User: The target is the archaeal hydrogenase maturation nickel metallochaperone HypA.

Target sequence: MAYRVPTDEILVASIAAAIRDMEMIGSQRQFTDLVRDELHHIDPKYGITEERVRRVAINAGLVRVDVKTRDTGEILDITMCPVCSSRLKQIRGETIYRKVATIAKECPICSFSMRATRLVPVRYTFYNAYPRRPISKRDEQRTL

Starting binder: NFLFELIRRFERLLEEIRRIRDKERQRRLLIILYFAVSQMEDIAAAYERRLRRAGRSTRRVRRARRAYRDLKREVRRLIRELERRQ

The predicted pose of the binder on its target:
């Protein structure tokens, strides 16, 4: 069966609906499953990836994320945030050898940061930025 | 960035929703869109407060907040019209 890809606006709407009654979601799988359920109410052929849900939710401002990381030991050479795909800012400073160099990279959107070696995300916790945003009780009751 | 880009996309989505023949599906989508534009209005308001505290211009974000508020009001009006027909 072919899967349909939602537009960003449909995805934002589905994310907002999926999290409206939740304060926190402790796994990327759970978050994606909730969003997929909302998408399937619109069209059961919609498919969605964990990466796209994460990226769009963060960039639209719908969630704040806490990220647990693992140090790979690899020398730092990335330019894009692995959490939200925003361009990283270089943090420059004086080394112990008195040279100015990049000592860290920081994401201006989601606050992900790393130092001289590459860190990779291993766990995501998502916090609803604006919990409890239903349509009014009158509007909801009238739809029954 | 996304805050400003989604305005036109939500406007286009609303026009697509208005053309849906199945009124129950149309109503469901309008409710979902209402939640989304309501959240985007609040996001714009929070961004406005941050810019004001930083002493930066708020003109663009105030315009975006108003656009989301206008979308929210229009979606709400359409939901109410559907409920009156039932």
């Amino acid at each position: 069966m072919a899967y349909r890809v939602p537009t960003d606006e449909i995805l934002v709407a589905s994310i907002a609906a999926a999290i409206r009654d939740m304060e926190m979601i402790g796994s990327q799988r759970q978050f994606t499953d909730l969003v997929r359920d909302e998408l399937h109410h619109i069209d059961p052929k919609y498919g969605i990836t964990e990466e796209r849900v994460r990226r769009v939710a963060i960039n639209a401002g719908l969630v704040r994320v806490d990220v647990k990381t693992r140090d790979t030991g690899e020398i730092l050479d990335i330019t894009m945030c692995p959490v939200c795909s925003s361009r990283l800012k270089q943090i420059r400073g004086e080394t112990i050898y008195r040279k100015v160099a990049t000592i860290a990279k920081e994401c201006p959107i989601c606050s992900f940061s790393m130092r001289a070696t590459r860190l990779v995300p291993v766990r995501y916790t998502f916090y609803n930025a604006y919990p409890r945003r239903p349509i009014s009780k009158r509007d909801e009751q009238r739809t029954l | 960035n996304f805050l400003f880009e989604l305005i036109r996309r939500f406007e286009r989505l609303l026009e697509e929703i208005r053309r849906i023949r199945d009124k129950e599906r149309q109503r469901r989508l309008l409710i979902i869109l209402y939640f989304a534009v309501s959240q985007m209005e609040d996001i714009a308001a929070a961004y406005e407060r941050r810019l004001r505290r930083a002493g930066r211009s708020t003109r663009r974000v105030r315009r975006a907040r108003r656009a989301y508020r206008d979308l929210k009001r229009e979606v709400r009006r359409l939901i109410r019209e559907l409920e009156r027909r039932q």

Reply: All structures and outcomes here are predictions from a modelled interface, not measurements.

User: What do the binder substitutions Phe10His and Leu13Gln do?

Reply: In helix 1, Phe10 touches target Glu9 and Val12, and Leu13 touches target Glu9 and Ile10. The pair is predicted to be severely damaging. No reliable pose emerges, probably because polar side chains weaken a hydrophobic patch, though neither substitution is isolated.

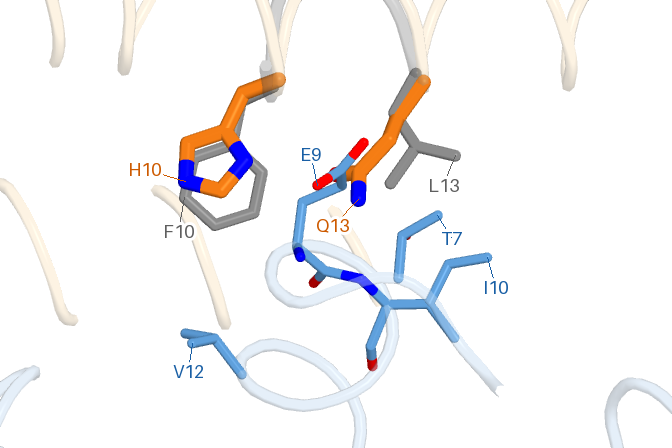
Phe10His and Leu13Gln overlaid on the earlier pose near target Thr7, Glu9, Ile10 and Val12, with old side chains gray, new ones orange and target residues blue. Throughout, dashed lines are the polar contacts of just the one model drawn; some don't hold up in repeat predictions, and the text doesn't count them.

User: And Leu29Tyr with Gln39Trp?

Reply: These helix 2 residues contact target Ile42 and Leu62, respectively. The mutant is predicted to destabilize the complex. Tyr29 adds target Ile10 and a hydrogen bond to Tyr46, while Trp39 reaches target Ala16, Ile19, Arg20, Asn128 and Arg132. However, the binder shifts and helix 1 loses contacts, suggesting too much combined bulk.

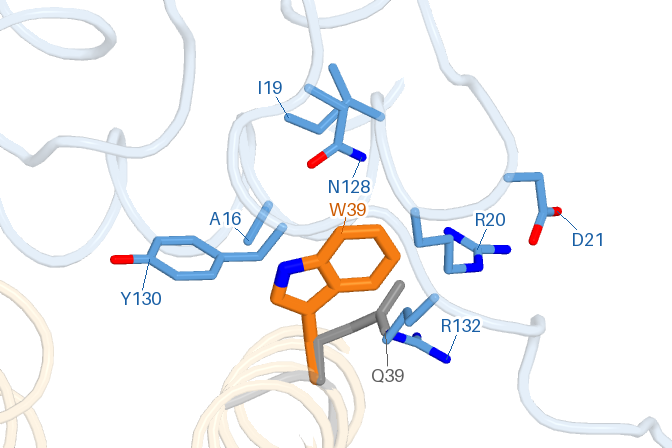
Gln39Trp, with the old binder overlaid on the new pose, near target Ala16, Ile19, Arg20 and Arg132.

User: What about Leu6His?

Reply: Leu6 rests against target Glu9 and Val12. Histidine is predicted to be highly damaging. The binder finds no convincing placement, suggesting this spot needs nonpolar packing.

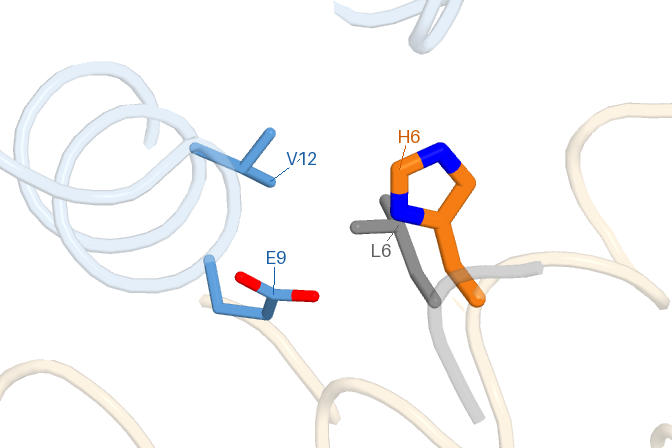
Leu6His beside target Glu9 and Val12.

User: How does Arg28Lys fare?

Reply: Arg28 in helix 2 grazes target His41. Lysine is predicted to be tolerated, without enough benefit to keep. It preserves the charge and leans on His41, while binder Ile32 loses target Ile42.

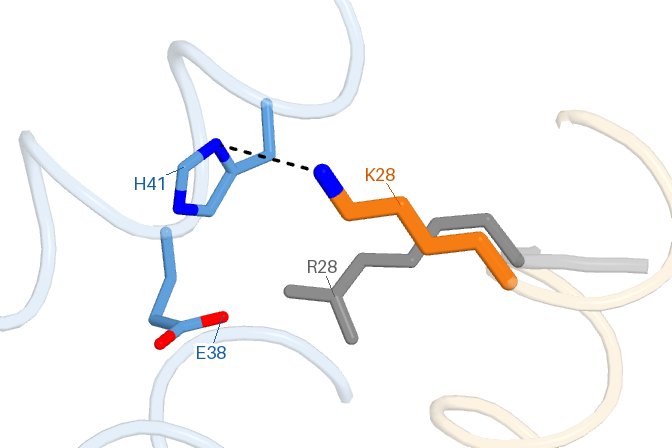
Arg28Lys beside target Glu38 and His41.

User: And Arg25Lys?

Reply: Arg25 only brushes target Ile42. The prediction is neutral, so the starting design stays. Lysine offers similar charge and marginal contact, though binder Ile32 again loses Ile42.

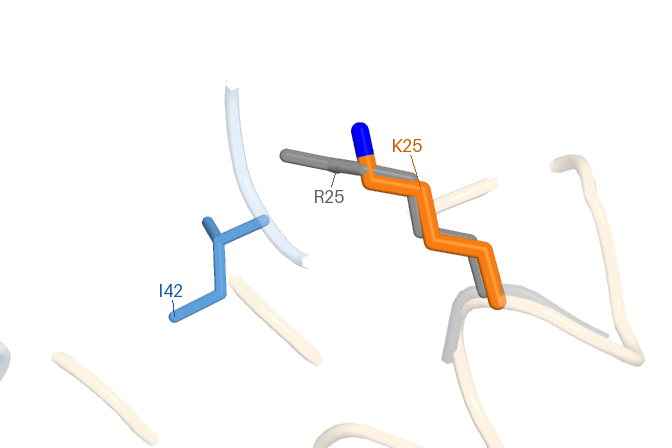
Arg25Lys near target Ile42.

User: What about Arg25Leu with Leu29Val?

Reply: Both face target Ile42, Leu29 more closely. Together the substitutions are predicted to be damaging. Val29 retains Ile42 and Leu25 skims it and target His41, while binder Phe35 gains target Thr143 and Phe2 loses target Asp8. These contacts offer no clear cause.

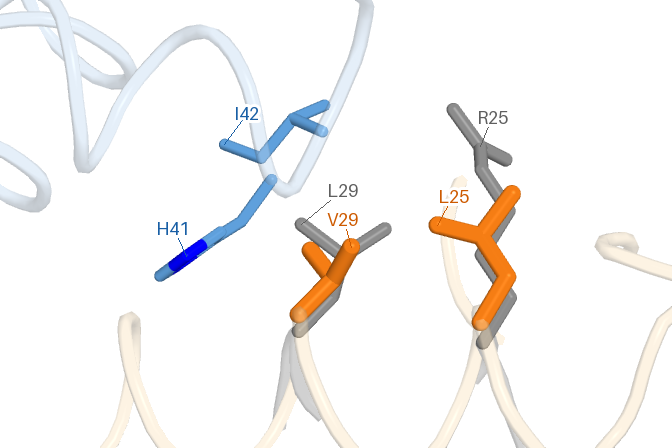
Arg25Leu and Leu29Val near target His41 and Ile42.

User: What does Ser38Glu do?

Reply: Ser38 in helix 2 has no lasting target contact. Glutamate is predicted to stabilize the complex, making this the best design so far. It forms salt bridges with target Arg20 and Arg132, so charge pairing probably explains the gain. Binder Phe2 and Phe35 also pick up target Val12 and Ala17, respectively.

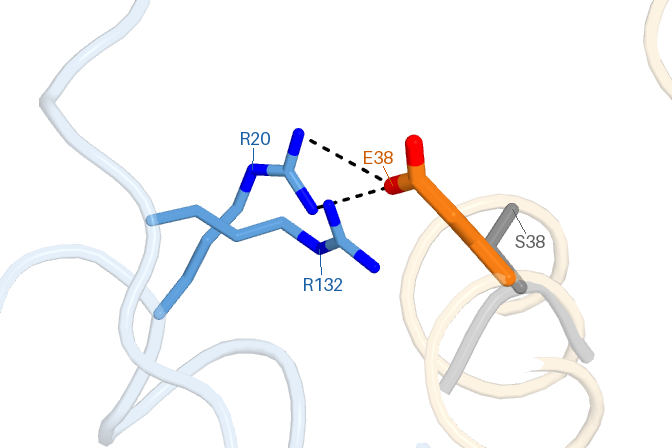
Ser38Glu with target Arg20 and Arg132.

User: And Glu38Asp from there?

Reply: Glu38 bridges those target arginines. Shortening it is predicted to be damaging, so glutamate stays. Aspartate carries the same charge but holds neither partner, apparently lacking the reach.

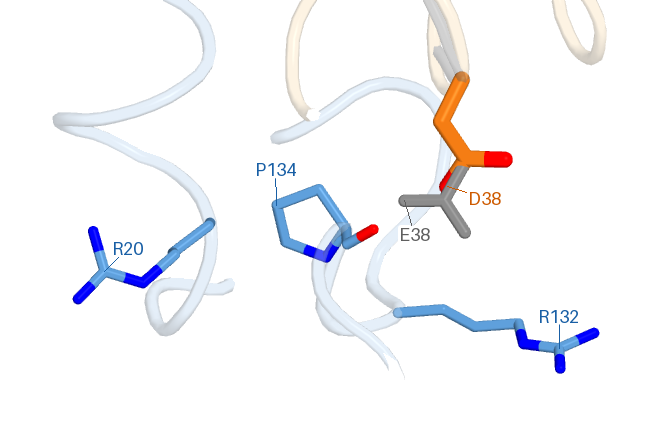
Glu38Asp near target Arg20, Arg132 and Pro134.

User: How about Phe35Asp?

Reply: Phe35 in helix 2 lies against target Ala17, Arg20 and Ile135. This mutant is predicted to destabilize the complex greatly. No dependable pose remains, suggesting that a small acid cannot replace the ring's broad packing surface, even near an arginine.

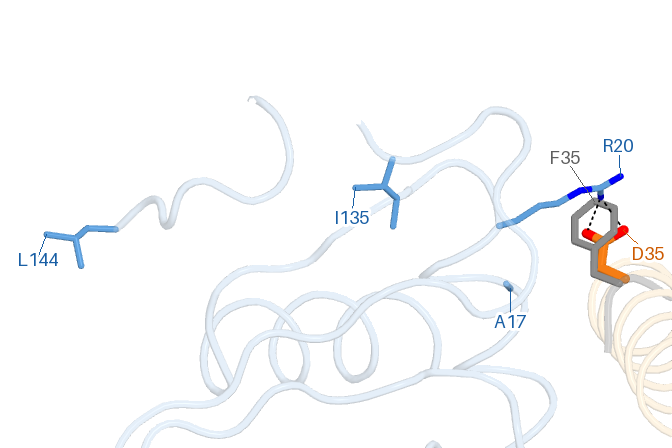
Phe35Asp near target Ala17, Arg20, Ile135 and Leu144.

User: What happens with Phe2Pro and Gln39Met?

Reply: Phe2 in helix 1 touches target Asp8, Val12, Val56 and Ala60. Gln39 contacts target Leu62 and hydrogen-bonds to Asn128. The combination is predicted to be damaging. In a shifted pose, Pro2 touches only target Ala60 and Gly61, Met39 meets target Ala16, Ile19 and Arg20, and binder Arg9 loses its salt bridge. Removing the aromatic anchor may be responsible, but this pair alone cannot show that.

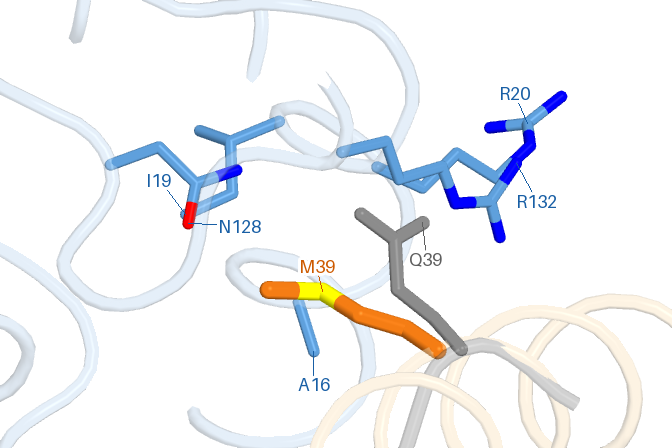
Gln39Met, with the old binder overlaid on the new pose, near target Ala16, Ile19 and Arg20.

User: And Arg9Ile?

Reply: Arg9 in helix 1 forms a salt bridge with target Asp8 and lies along Glu9. Severe destabilization is predicted. The mutant has no credible pose, plausibly because isoleucine cannot complement this acidic patch.

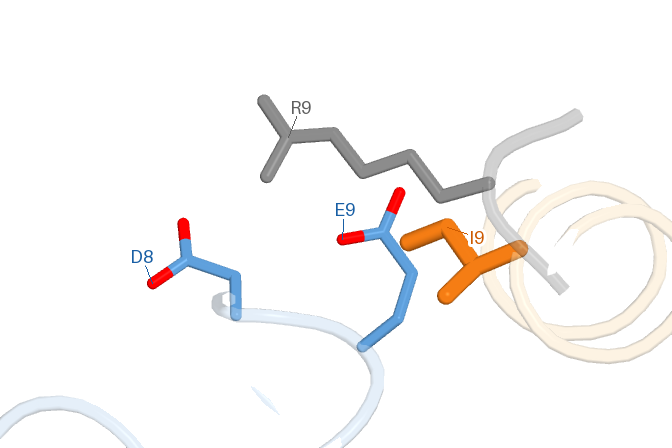
Arg9Ile beside target Asp8 and Glu9.

User: What about Glu38Ser with Arg76Glu?

Reply: Glu38 pairs with target Arg20 and Arg132, while Arg76 in helix 3 has no consistent partner. The mutant is predicted to destabilize the complex. Ser38 merely grazes Arg132, and Glu76 stays unengaged. The lost salt bridges are the likely cause, though Glu76 may contribute.

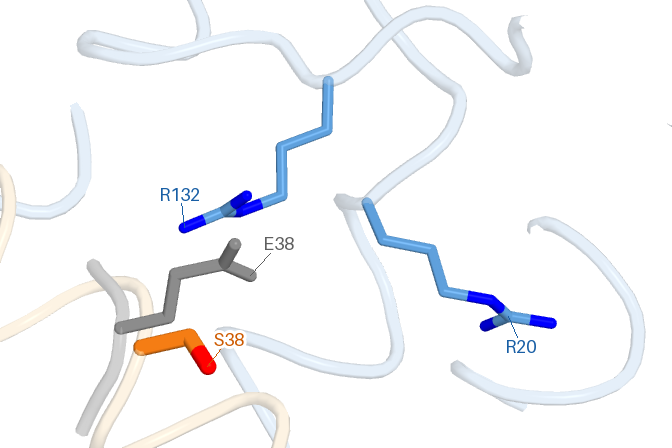
Glu38Ser near target Arg20 and Arg132.

User: How does Leu29Met fare?

Reply: Leu29 sits against target Ile42. Methionine is predicted to be tolerated, and leucine stays. The similarly nonpolar side chain keeps that contact, although binder Ile32 loses its own contact with Ile42.

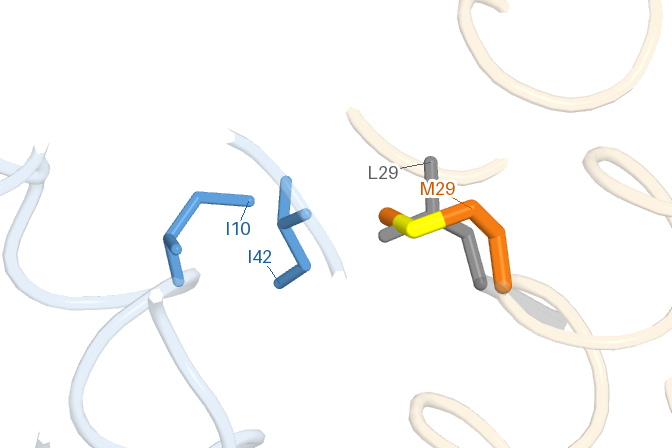
Leu29Met near target Ile10 and Ile42.

User: And Arg18Leu with Arg76Ala?

Reply: Neither arginine, in helices 1 and 3, steadily touches the target. Replacing both is predicted to be damaging. The new residues make no lasting contact either, and binder Phe2 loses target Val12. The contacts leave this result largely unexplained.

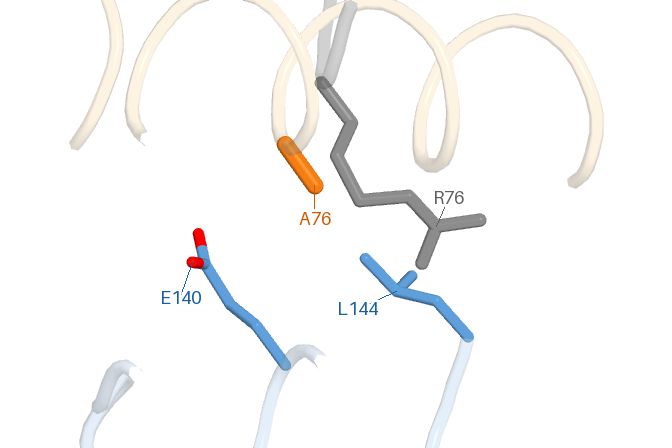
Arg76Ala near target Glu140 and Leu144.

User: What does Gln39Met do alone?

Reply: Gln39 touches target Leu62 and hydrogen-bonds to Asn128. Methionine is predicted to be advantageous and joins Glu38 in the best design so far. It nestles among target Ala16, Ile19, Leu62 and Tyr130, where flexible nonpolar packing seemingly outweighs the lost hydrogen bond. Target Val12 trades binder Phe2 for Ala36. This result implicates Phe2Pro in the earlier pair's predicted loss.

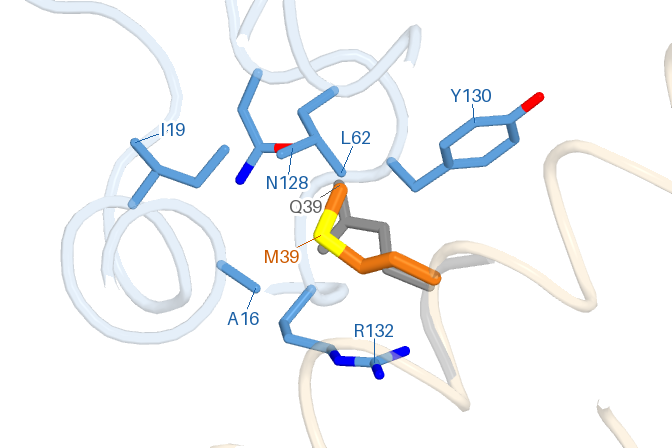
Gln39Met among target Ala16, Ile19, Leu62, Asn128 and Tyr130.

User: How about Ile7His with Asp42Gly?

Reply: Ile7 in helix 1 has no regular target contact, while Asp42 in helix 2 touches target Tyr130. This pair is predicted to be strongly damaging. Neither new residue engages the target, and binder Phe2 loses target Asp8, Val56 and Asn59, although binder Arg9 and Arg12 gain salt bridges to target Glu9. Glycine may loosen its helix, or histidine may disturb the binder's fold.

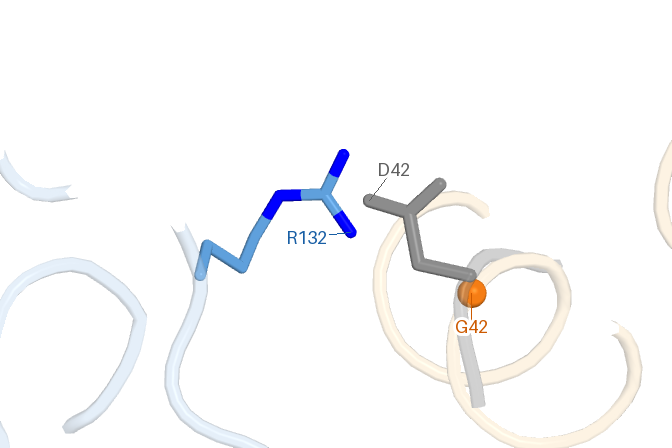
Asp42Gly, with the old binder overlaid on the new pose, near target Arg132.

User: And Ile43Val with Ala46Asp?

Reply: In helix 2, Ile43 contacts target Gly61 and Tyr130, while Ala46 scarcely reaches that tyrosine. The pair is predicted to stabilize the complex, and both are kept. Val43 preserves its partners, Asp46 presses against Tyr130 and hydrogen-bonds to it, and binder Phe2 regains target Val12. The new bond plausibly helps, but the substitutions' effects cannot be separated.

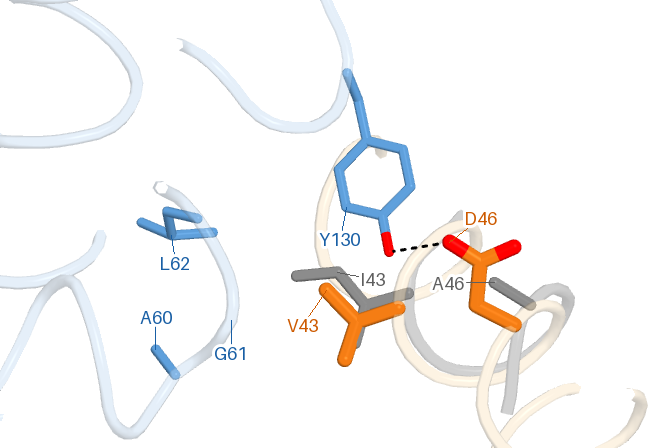
Ile43Val and Ala46Asp near target Ala60, Gly61, Leu62 and Tyr130.

User: Which design is best overall, and what does this target want?

Reply: The best design carries Ser38Glu, Gln39Met, Ile43Val and Ala46Asp. It is predicted to form a far more stable complex than the starting binder, with a confidently modelled interface.

Final binder: NFLFELIRRFERLLEEIRRIRDKERQRRLLIILYFAVEMMEDVAADYERRLRRAGRSTRRVRRARRAYRDLKREVRRLIRELERRQ

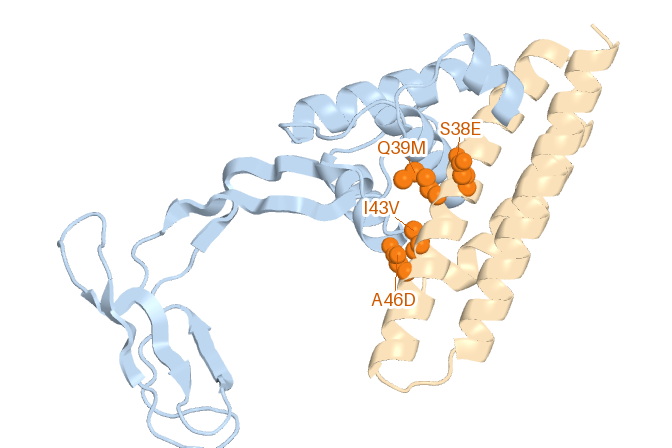
The final complex, with the target pale blue, the binder pale orange and side chains that differ from the start as orange spheres.

On binder helix 1, the predictions favor hydrophobic Phe2, Leu6, Phe10 and Leu13 against the target surface around Glu9, Ile10, Val12 and Val56, with positive Arg9 facing target Asp8.

On helix 2, they favor aromatic Phe35 over target Ala17 and Arg20, and flexible, nonpolar Met39 among target Ala16, Ile19, Leu62 and Tyr130. Binder position 38 suits an acid long enough to reach target Arg20 and Arg132, and position 29 accepts leucine or methionine against target Ile42. Binder Asp42, Val43 and Asp46 together line target Tyr130.

The predictions argue against polar replacements at the hydrophobic anchors, removing Arg9's charge and shortening Glu38. Less certainly, since the evidence comes from paired substitutions, they also disfavor large aromatics at binder positions 29 and 39, proline at 2 and glycine at 42.